# Fitting a helical minibinder to a SleB domain protein

A protein surface that mixes oily side chains with charged ones poses a chemical problem. A binder must cover the nonpolar patches closely without stranding any charge away from water or a partner. Here that surface belongs to a cell wall hydrolase SleB domain-containing protein, and the binder is a 63-residue miniprotein with three helices.

Target sequence: MSFLVCWLALTLNIYTEAGGEGTKGMELIADTVVTRVHNKKYPNDICKVVLQPNQFNWTKRLKSKDFNGLLRYQEKVFAERKFGDKERHAYFQAAQIAYKVMKPGYTPKYRYIHFYSGSDKPYWAKGKRAYKYGNHYFLRE

Starting binder sequence: SLIEEMKETSDQIWEKDDPKKTEKFFFAFLDFGEEVWKFDLDSEERKDKLKDFIEILKDILNA

This is the structural model for those sequences.
């Protein structure tokens, strides 16, 4: 029950953040969430990490932080992105990755805790080493 | 409720940890979402689609 809702939230997080980045880009996003779950500065629950206020911009569009809110958001995004074969494949990859990282005992392959996209470095990233992959910059601290 | 039944049946499928059942679940869920997103949450059409989806999940579980 909460597993379905958490899986859907994590799937949408991976898909919206990295649906165009390929498998590795999606795994990097998923592993960032898992790395946060294991860090005491963050909730120890995947759902809570994904739905944390002001952490992932797409969550600002949720009318409610529950199954129905997530489902409505999903279908609006599908319409906006013209959900065809390419987007269905990306969503399926995100769903499989979400399922994988939610299994008990999963250990993240990548241990970054923050990321940003685009050319404008945010304040909290200044003076820190970043790993660039695709359109994202990942940080360990 | 139908929502609780869906969640419970989904959990039972996931507890099997069977890649084929999990894949069928993902495709069934995607098709369900595409069918229901335009209907009001309280509509009889959405309720009927949710019942149909639960029956698909039970078929996946018991296959």
């Amino acid at each position: 029950m909460s597993f379905l809702v958490c899986w859907l939230a994590l799937t949408l997080n991976i898909y919206t953040e990295a649906g165009g980045e390929g498998t590795k880009g999606m795994e990097l996003i998923a592993d960032t969430v898992v790395t946060r779950v294991h860090n005491k500065k963050y909730p120890n629950d995947i759902c809570k990490v994904v739905l944390q206020p002001n952490q992932f911009n797409w969550t600002k569009r949720l009318k409610s932080k529950d199954f129905n809110g997530l489902l409505r958001y999903q279908e609006k995004v599908f319409a906006e992105r013209k959900f065809g074969d390419k987007e269905r494949h990306a969503y399926f990859q995100a769903a499989q990755i979400a399922y994988k990282v939610m299994k008990p005992g999963y250990t993240p392959k990548y241990r970054y805790i923050h990321f940003y996209s685009g050319s404008d470095k945010p304040y909290w990233a200044k003076g820190k080493r970043a790993y660039k992959y695709g359109n994202h910059y990942f940080l360990r601290e | 409720s139908l929502i609780e039944e869906m969640k419970e049946t989904s959990d039972q499928i996931w507890e099997k940890d069977d890649p084929k059942k999990t894949e069928k679940f993902f495709f069934a869920f995607l098709d369900f979402g595409e069918e229901v997103w335009k209907f009001d949450l309280d509509s009889e059409e959405r309720k009927d689609k949710l019942k149909d989806f639960i029956e698909i999940l039970k078929d996946i579980l018991n296959a």

Every structure and outcome described here is a computed prediction, and none comes from an experiment. Each design makes one substitution in the baseline, the best binder so far, and is compared with it.

## Along helices 1 and 2

What does p.Val36Leu do in binder helix 2?

Result: The substitution is predicted to be neutral, and the baseline stays. Val36 only grazes target Leu71, whereas the longer leucine rests against target Leu71 and Glu75. Binder Lys7 also reaches target Val5, and binder Arg46 pairs with target Glu75. Added contacts need not raise predicted affinity.

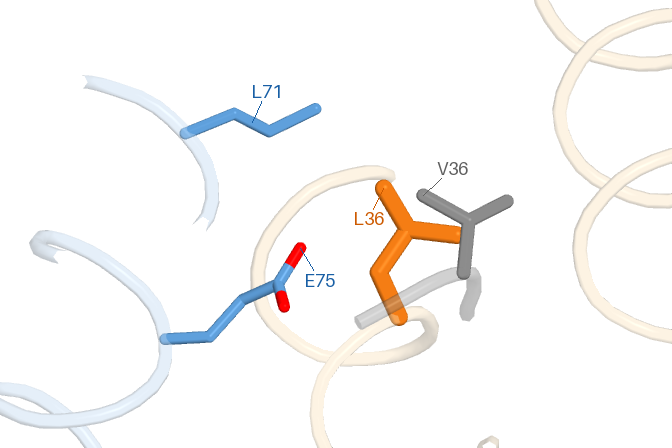
The site of p.Val36Leu, with the old side chain in gray, the new one in orange, and target Leu71 and Glu75 in blue. Only one of the repeated predictions is pictured each time, with dashes for its possible hydrogen bonds; some don't hold up in repeat predictions, and the text doesn't count them.

How does p.Glu34Trp, on the same helix, fare?

Result: The predicted effect is negative. Glu34 forms a salt bridge with target Arg88, which tryptophan trades for contact with target Phe83. Binder Leu30 also loses touch with target Phe78 and Arg88. The new aromatic contact apparently does not repay these losses.

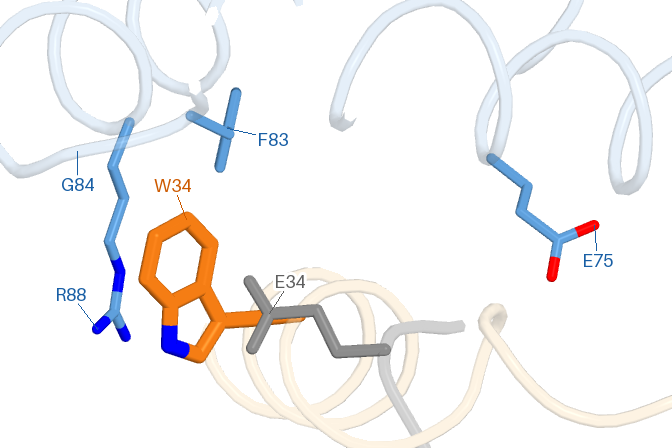
The p.Glu34Trp substitution near target Glu75, Phe83, Gly84 and Arg88.

What follows from p.Ser10Asp in binder helix 1?

Result: Predicted affinity falls sharply. Ser10 sits against target Leu4, and the aspartate design cannot be placed reliably on the target. A plausible cause is the cost of stripping water from a carboxylate beside a nonpolar side chain.

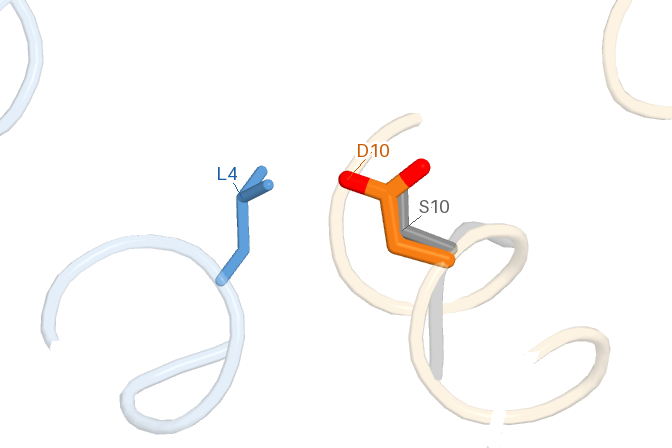
The p.Ser10Asp design laid onto the baseline pose, beside target Leu4.

Does p.Glu4Leu, early in binder helix 1, matter?

Result: It is predicted to be deleterious. Neither glutamate nor leucine contacts the target steadily here, and binder Arg46 gains a salt bridge with target Glu75. The contacts do not explain this loss.

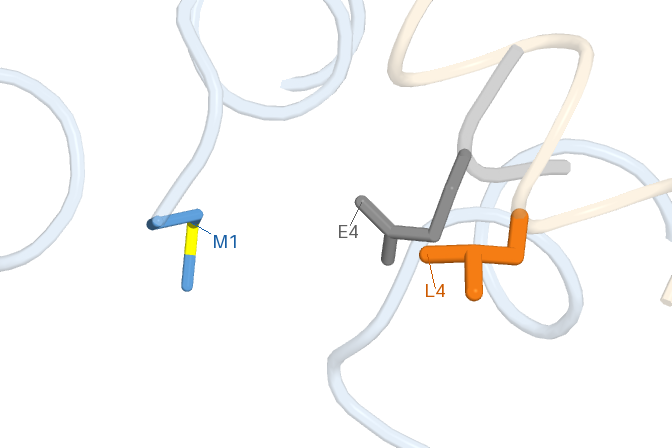
Binder substitution p.Glu4Leu, shown with target Met1.

What is the effect of p.Phe26Asp in binder helix 2?

Result: The design shows a predicted loss. Phe26 lies among target Trp7, Phe92, Ala95, Gln96 and Tyr99, and with aspartate no dependable binding arrangement emerges. A short, charged side chain is probably a poor replacement for a ring in this largely aromatic patch.

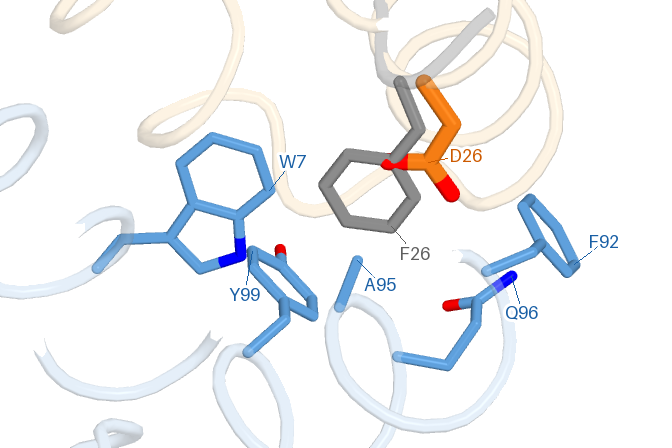
The p.Phe26Asp design laid onto the baseline pose, with target Trp7, Phe92, Ala95, Gln96 and Tyr99.

## Around target Asn68 and Arg72

What happens with p.Leu41Asp, in the loop after binder helix 2?

Result: Predicted affinity rises, and this design becomes the baseline. Leu41 leans on target Asn68 and Arg72, whereas aspartate forms a salt bridge with that arginine. A complementary charge seems to suit this polar spot better than a hydrocarbon does.

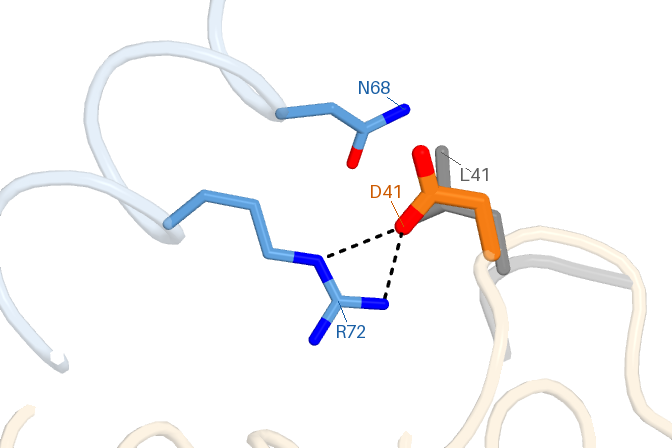
The p.Leu41Asp substitution beside target Asn68 and Arg72.

How does p.Arg46Val in binder helix 3 compare?

Result: The predicted effect is strongly negative. In the baseline, Arg46 lies close to the like charge of target Arg72. Valine removes that repulsion, yet the binder's placement becomes uncertain. A short, branched side chain may lack useful reach, and valine is also less favorable in a helix.

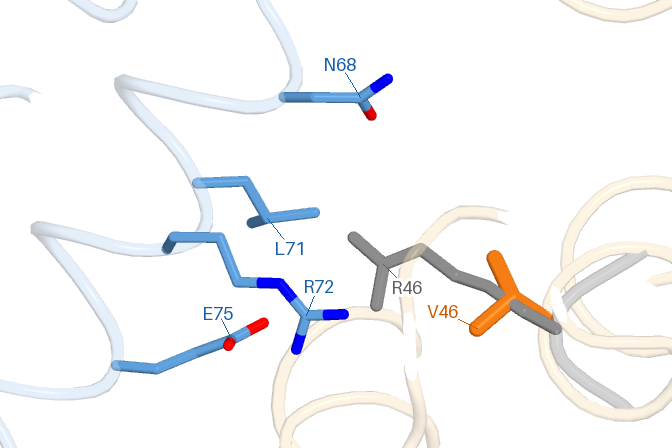
The p.Arg46Val design laid onto the baseline pose, near target Asn68, Leu71, Arg72 and Glu75.

What does p.Arg46Tyr do at the same position?

Result: It is predicted to be beneficial and is carried forward. Tyr46 donates or accepts a hydrogen bond with target Asn68. The backbone of binder Val36 gains a hydrogen bond to target Arg72, and binder Asp41 settles against target Asn68, while binder Leu30 leaves target Phe83. Since valine also removes the charge, tyrosine's length and polar tip probably matter.

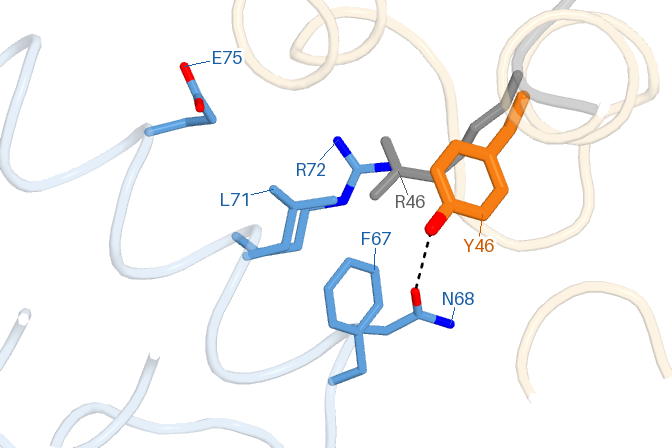
The p.Arg46Tyr substitution among target Phe67, Asn68, Leu71, Arg72 and Glu75.

Back in the binder loop, what comes of p.Asp41Met?

Result: Predicted affinity falls, so Asp41 stays. Methionine keeps the contact with target Asn68 but cannot form the salt bridge to target Arg72. Both leucine and methionine trail aspartate here, which suggests that the charge is what counts.

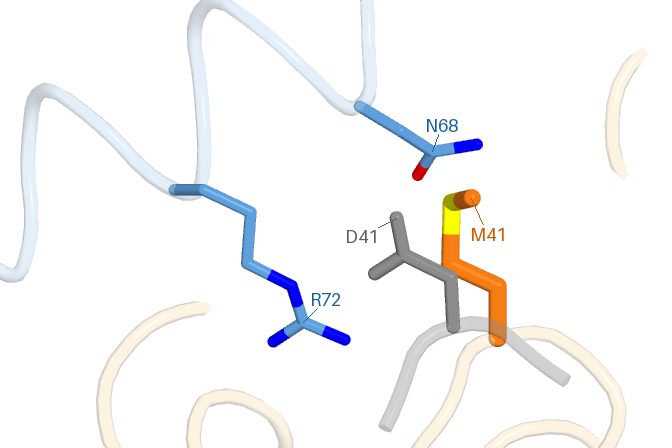
The p.Asp41Met substitution with target Asn68 and Arg72.

## Around target Leu4, Trp7 and Phe67

How does the complex respond to p.Met6Tyr in binder helix 1?

Result: There is a large predicted loss. Met6 fits against target Leu4 and Phe67, while the tyrosine design has no trustworthy pose. Flexible methionine may adapt to a space that cannot take a rigid ring bearing a hydroxyl.

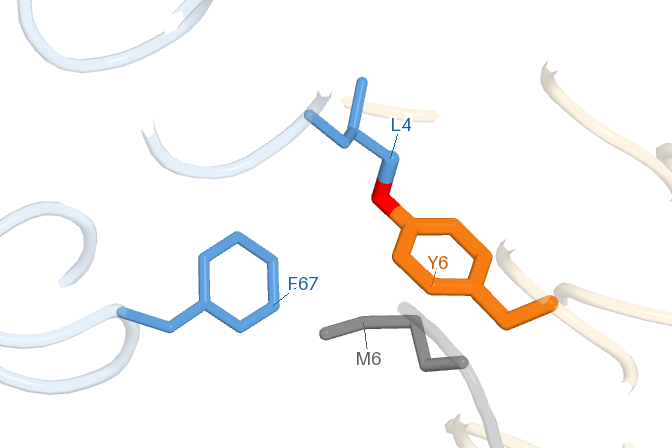
The p.Met6Tyr substitution beside target Leu4 and Phe67.

What does p.Phe32Ile bring to binder helix 2?

Result: It is predicted to be strongly deleterious. Phe32 touches target Phe67 and Leu71, but isoleucine makes no lasting target contact. Binder Asp41 also slips off target Asn68. Binder Leu30 gains contact with target Phe83 and Arg88, and binder Asp31 pairs with that arginine, without making up the difference. Hydrophobicity alone seems insufficient without the ring's reach.

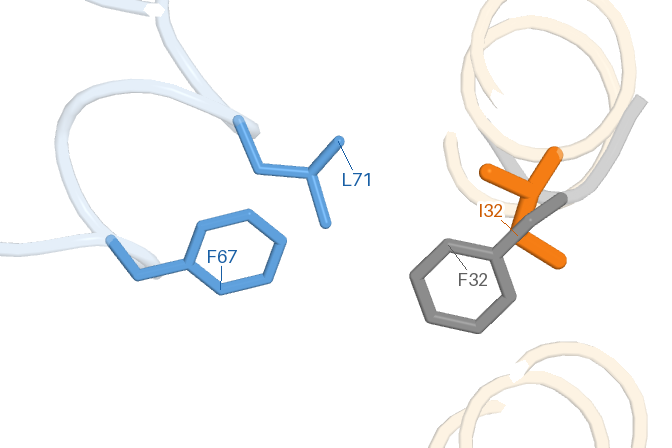
The p.Phe32Ile substitution with target Phe67 and Leu71.

What follows from p.Trp14Phe in binder helix 1?

Result: Predicted affinity rises sharply, giving a new baseline. Trp14 contacts target Phe3, Trp7 and Tyr99. Phenylalanine keeps these partners, adds target Leu4 and makes a backbone hydrogen bond to target Tyr99. Binder Asp11 now meets target Phe3 and hydrogen bonds to the backbone of target Leu4, and binder Leu30 touches target Arg88. The smaller ring may let the helix seat more closely.

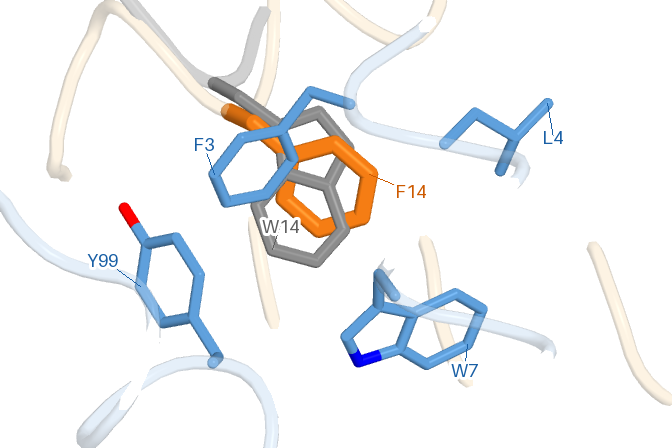
The p.Trp14Phe substitution among target Phe3, Leu4, Trp7 and Tyr99.

How does p.Phe29Arg in binder helix 2 fare?

Result: The predicted loss is large. Phe29 nestles among target Trp7, Leu8, Phe67 and Leu71. Arginine instead hydrogen bonds to target Gln74 and forms a salt bridge with target Glu75. Helix 1 contacts shift too, with binder Met6 exchanging target Leu4 for Leu71. The polar bonds apparently cannot compensate for vacating the hydrophobic cluster.

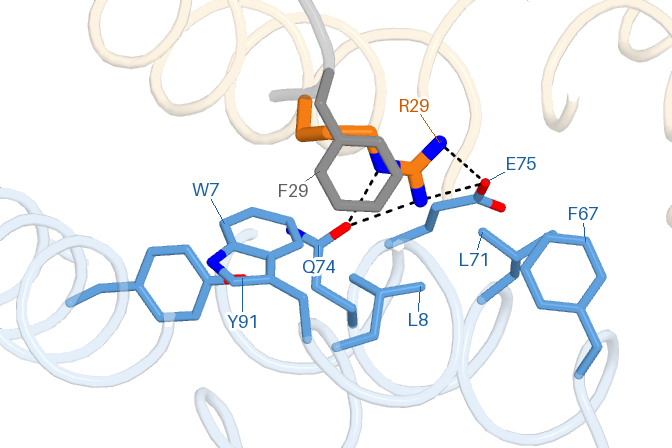
The p.Phe29Arg substitution with target Trp7, Leu8, Phe67, Leu71, Gln74 and Glu75.

What happens with p.Thr22Phe, early in binder helix 2?

Result: The predicted effect is positive, and Phe22 joins the baseline. Threonine touches only target Tyr99, while the ring also reaches target Trp7, Phe92, Ala95 and Gln96. Among nearby adjustments, binder Phe26 trades target Gln96 for Tyr91, and binder Glu23 gains contact with target Phe92 as binder Leu30 loses it. Fuller coverage of the aromatic patch is the likely benefit.

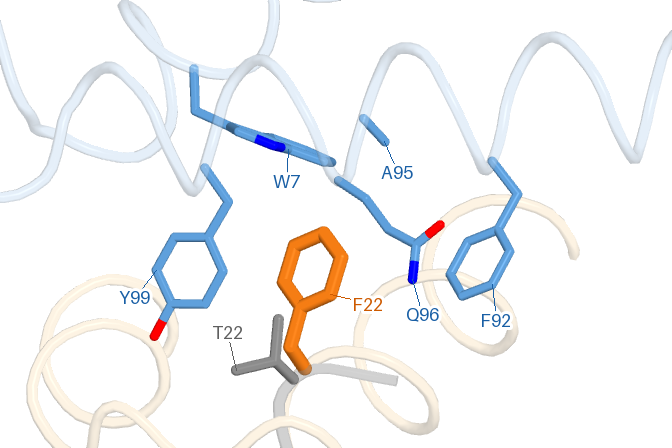
The p.Thr22Phe substitution beside target Trp7, Phe92, Ala95, Gln96 and Tyr99.

Returning to binder position 29, what does p.Phe29Asp do?

Result: It is predicted to be deleterious. Aspartate loses the ring's contact with target Trp7 and merely brushes target Leu8, Phe67, Leu71 and Gln74. Binder Ile3, Lys7 and Phe27 also part from target Phe67, Val5 and Phe92, respectively. Neither charge matches phenylalanine here, pointing to a need for nonpolar bulk.

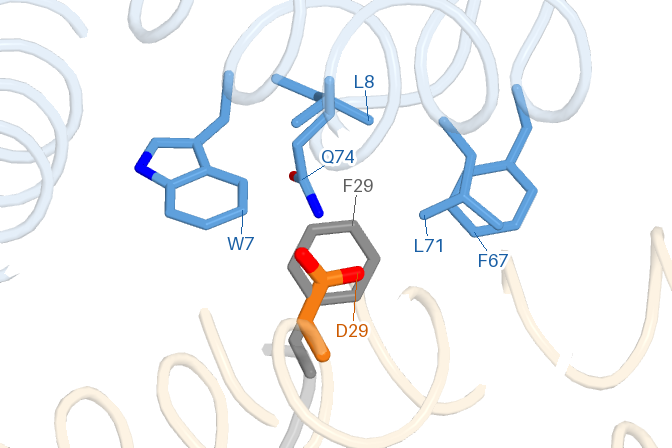
The p.Phe29Asp substitution among target Trp7, Leu8, Phe67, Leu71 and Gln74.

## The edges of the interface

What is the effect of p.Lys7Val in binder helix 1?

Result: Predicted affinity is about level, and the baseline keeps Lys7. Lysine lies along target Ser2 and Val5, whereas valine touches target Leu4. One modest contact appears to stand in for another.

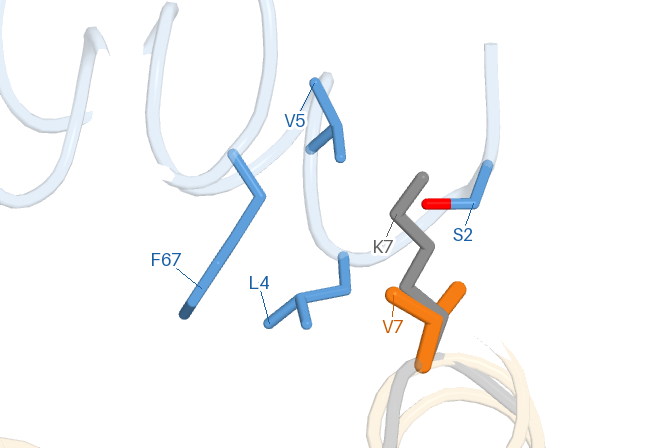
The p.Lys7Val substitution near target Ser2, Leu4, Val5 and Phe67.

What comes of p.Asp17Met, in the loop after binder helix 1?

Result: The predicted effect is negative. Asp17 makes a salt bridge with target Lys103 and a backbone hydrogen bond to target Tyr99. Methionine finds no steady partner, and the binder adopts a different pose. The charge pair may help hold this end in position.

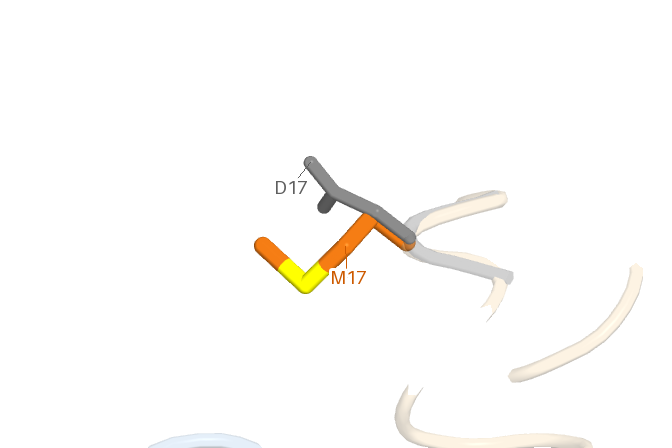
The site of p.Asp17Met, with the earlier binder laid onto the new pose.

How does p.Lys7Ala in binder helix 1 compare?

Result: It is predicted to be neutral, so the baseline is unchanged. Alanine gives up lysine's packing against target Ser2 and Val5 and only skims target Ser2 and Leu4. With lysine, valine and alanine faring alike, this side chain probably contributes little.

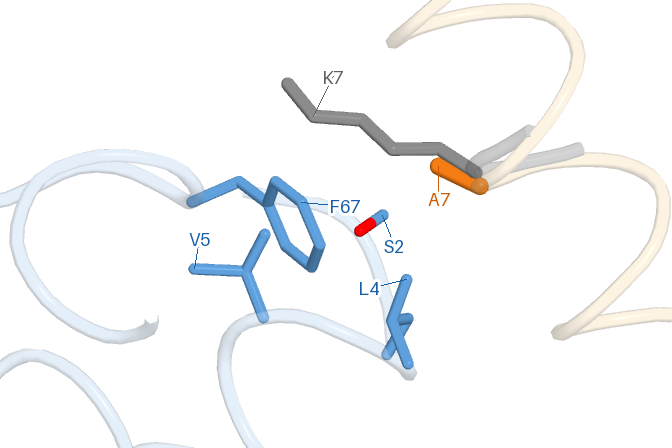
The p.Lys7Ala substitution with target Ser2, Leu4, Val5 and Phe67.

What does p.Tyr46Ser do in binder helix 3?

Result: Predicted affinity falls. Serine has a hydroxyl too, but it loses tyrosine's hydrogen bond to target Asn68 and holds no stable target contact. The backbone bond from binder Val36 to target Arg72 also disappears. As with valine, the side chain seems too short.

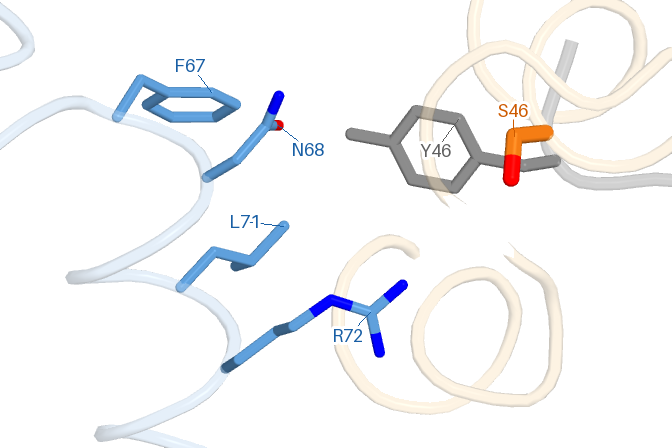
The p.Tyr46Ser substitution near target Phe67, Asn68, Leu71 and Arg72.

## The whole interface

The best design combines p.Leu41Asp, p.Arg46Tyr, p.Trp14Phe and p.Thr22Phe. It shows a large predicted gain over the start, and its interface is modelled with confidence.

Final binder sequence: SLIEEMKETSDQIFEKDDPKKFEKFFFAFLDFGEEVWKFDDDSEEYKDKLKDFIEILKDILNA

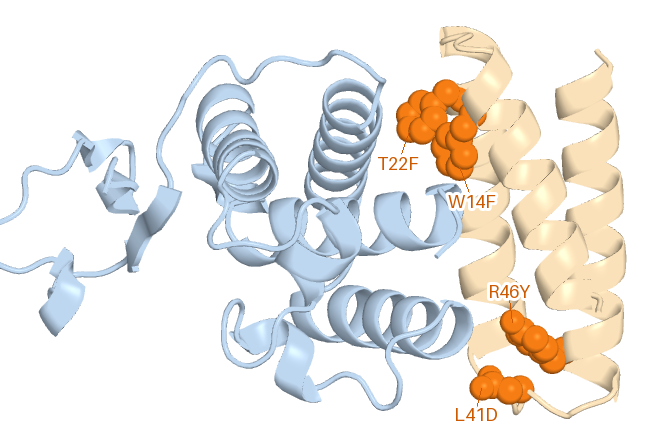
The final complex, with the target in pale blue, the binder in pale orange and the side chains that differ from the start as orange spheres.

The predictions favor a closely fitted nonpolar center. Binder Phe14, Phe22 and Phe26 cover the aromatic surface around target Trp7, Phe92 and Tyr99, while binder Met6, Phe29 and Phe32 gather around target Phe67. Binder Phe25 and Leu30 add packing, though neither is varied here. Size must suit each spot: phenylalanine is preferred to the larger tryptophan at binder position 14 and to the smaller threonine at 22.

Around that center, the predictions favor matched polar groups: aspartates at binder positions 17 and 41 facing target Lys103 and Arg72, and a tyrosine at binder position 46 long enough to reach target Asn68. Binder positions 7 and 36 tolerate the alternatives tried.

In the binder, the predictions argue against aspartate at 10 or 26, either charge at 29, tyrosine at 6, and shorter side chains at 32 or 46. They also disfavor trading a salt-bridging acid at 17, 34 or 41 for a hydrophobic residue.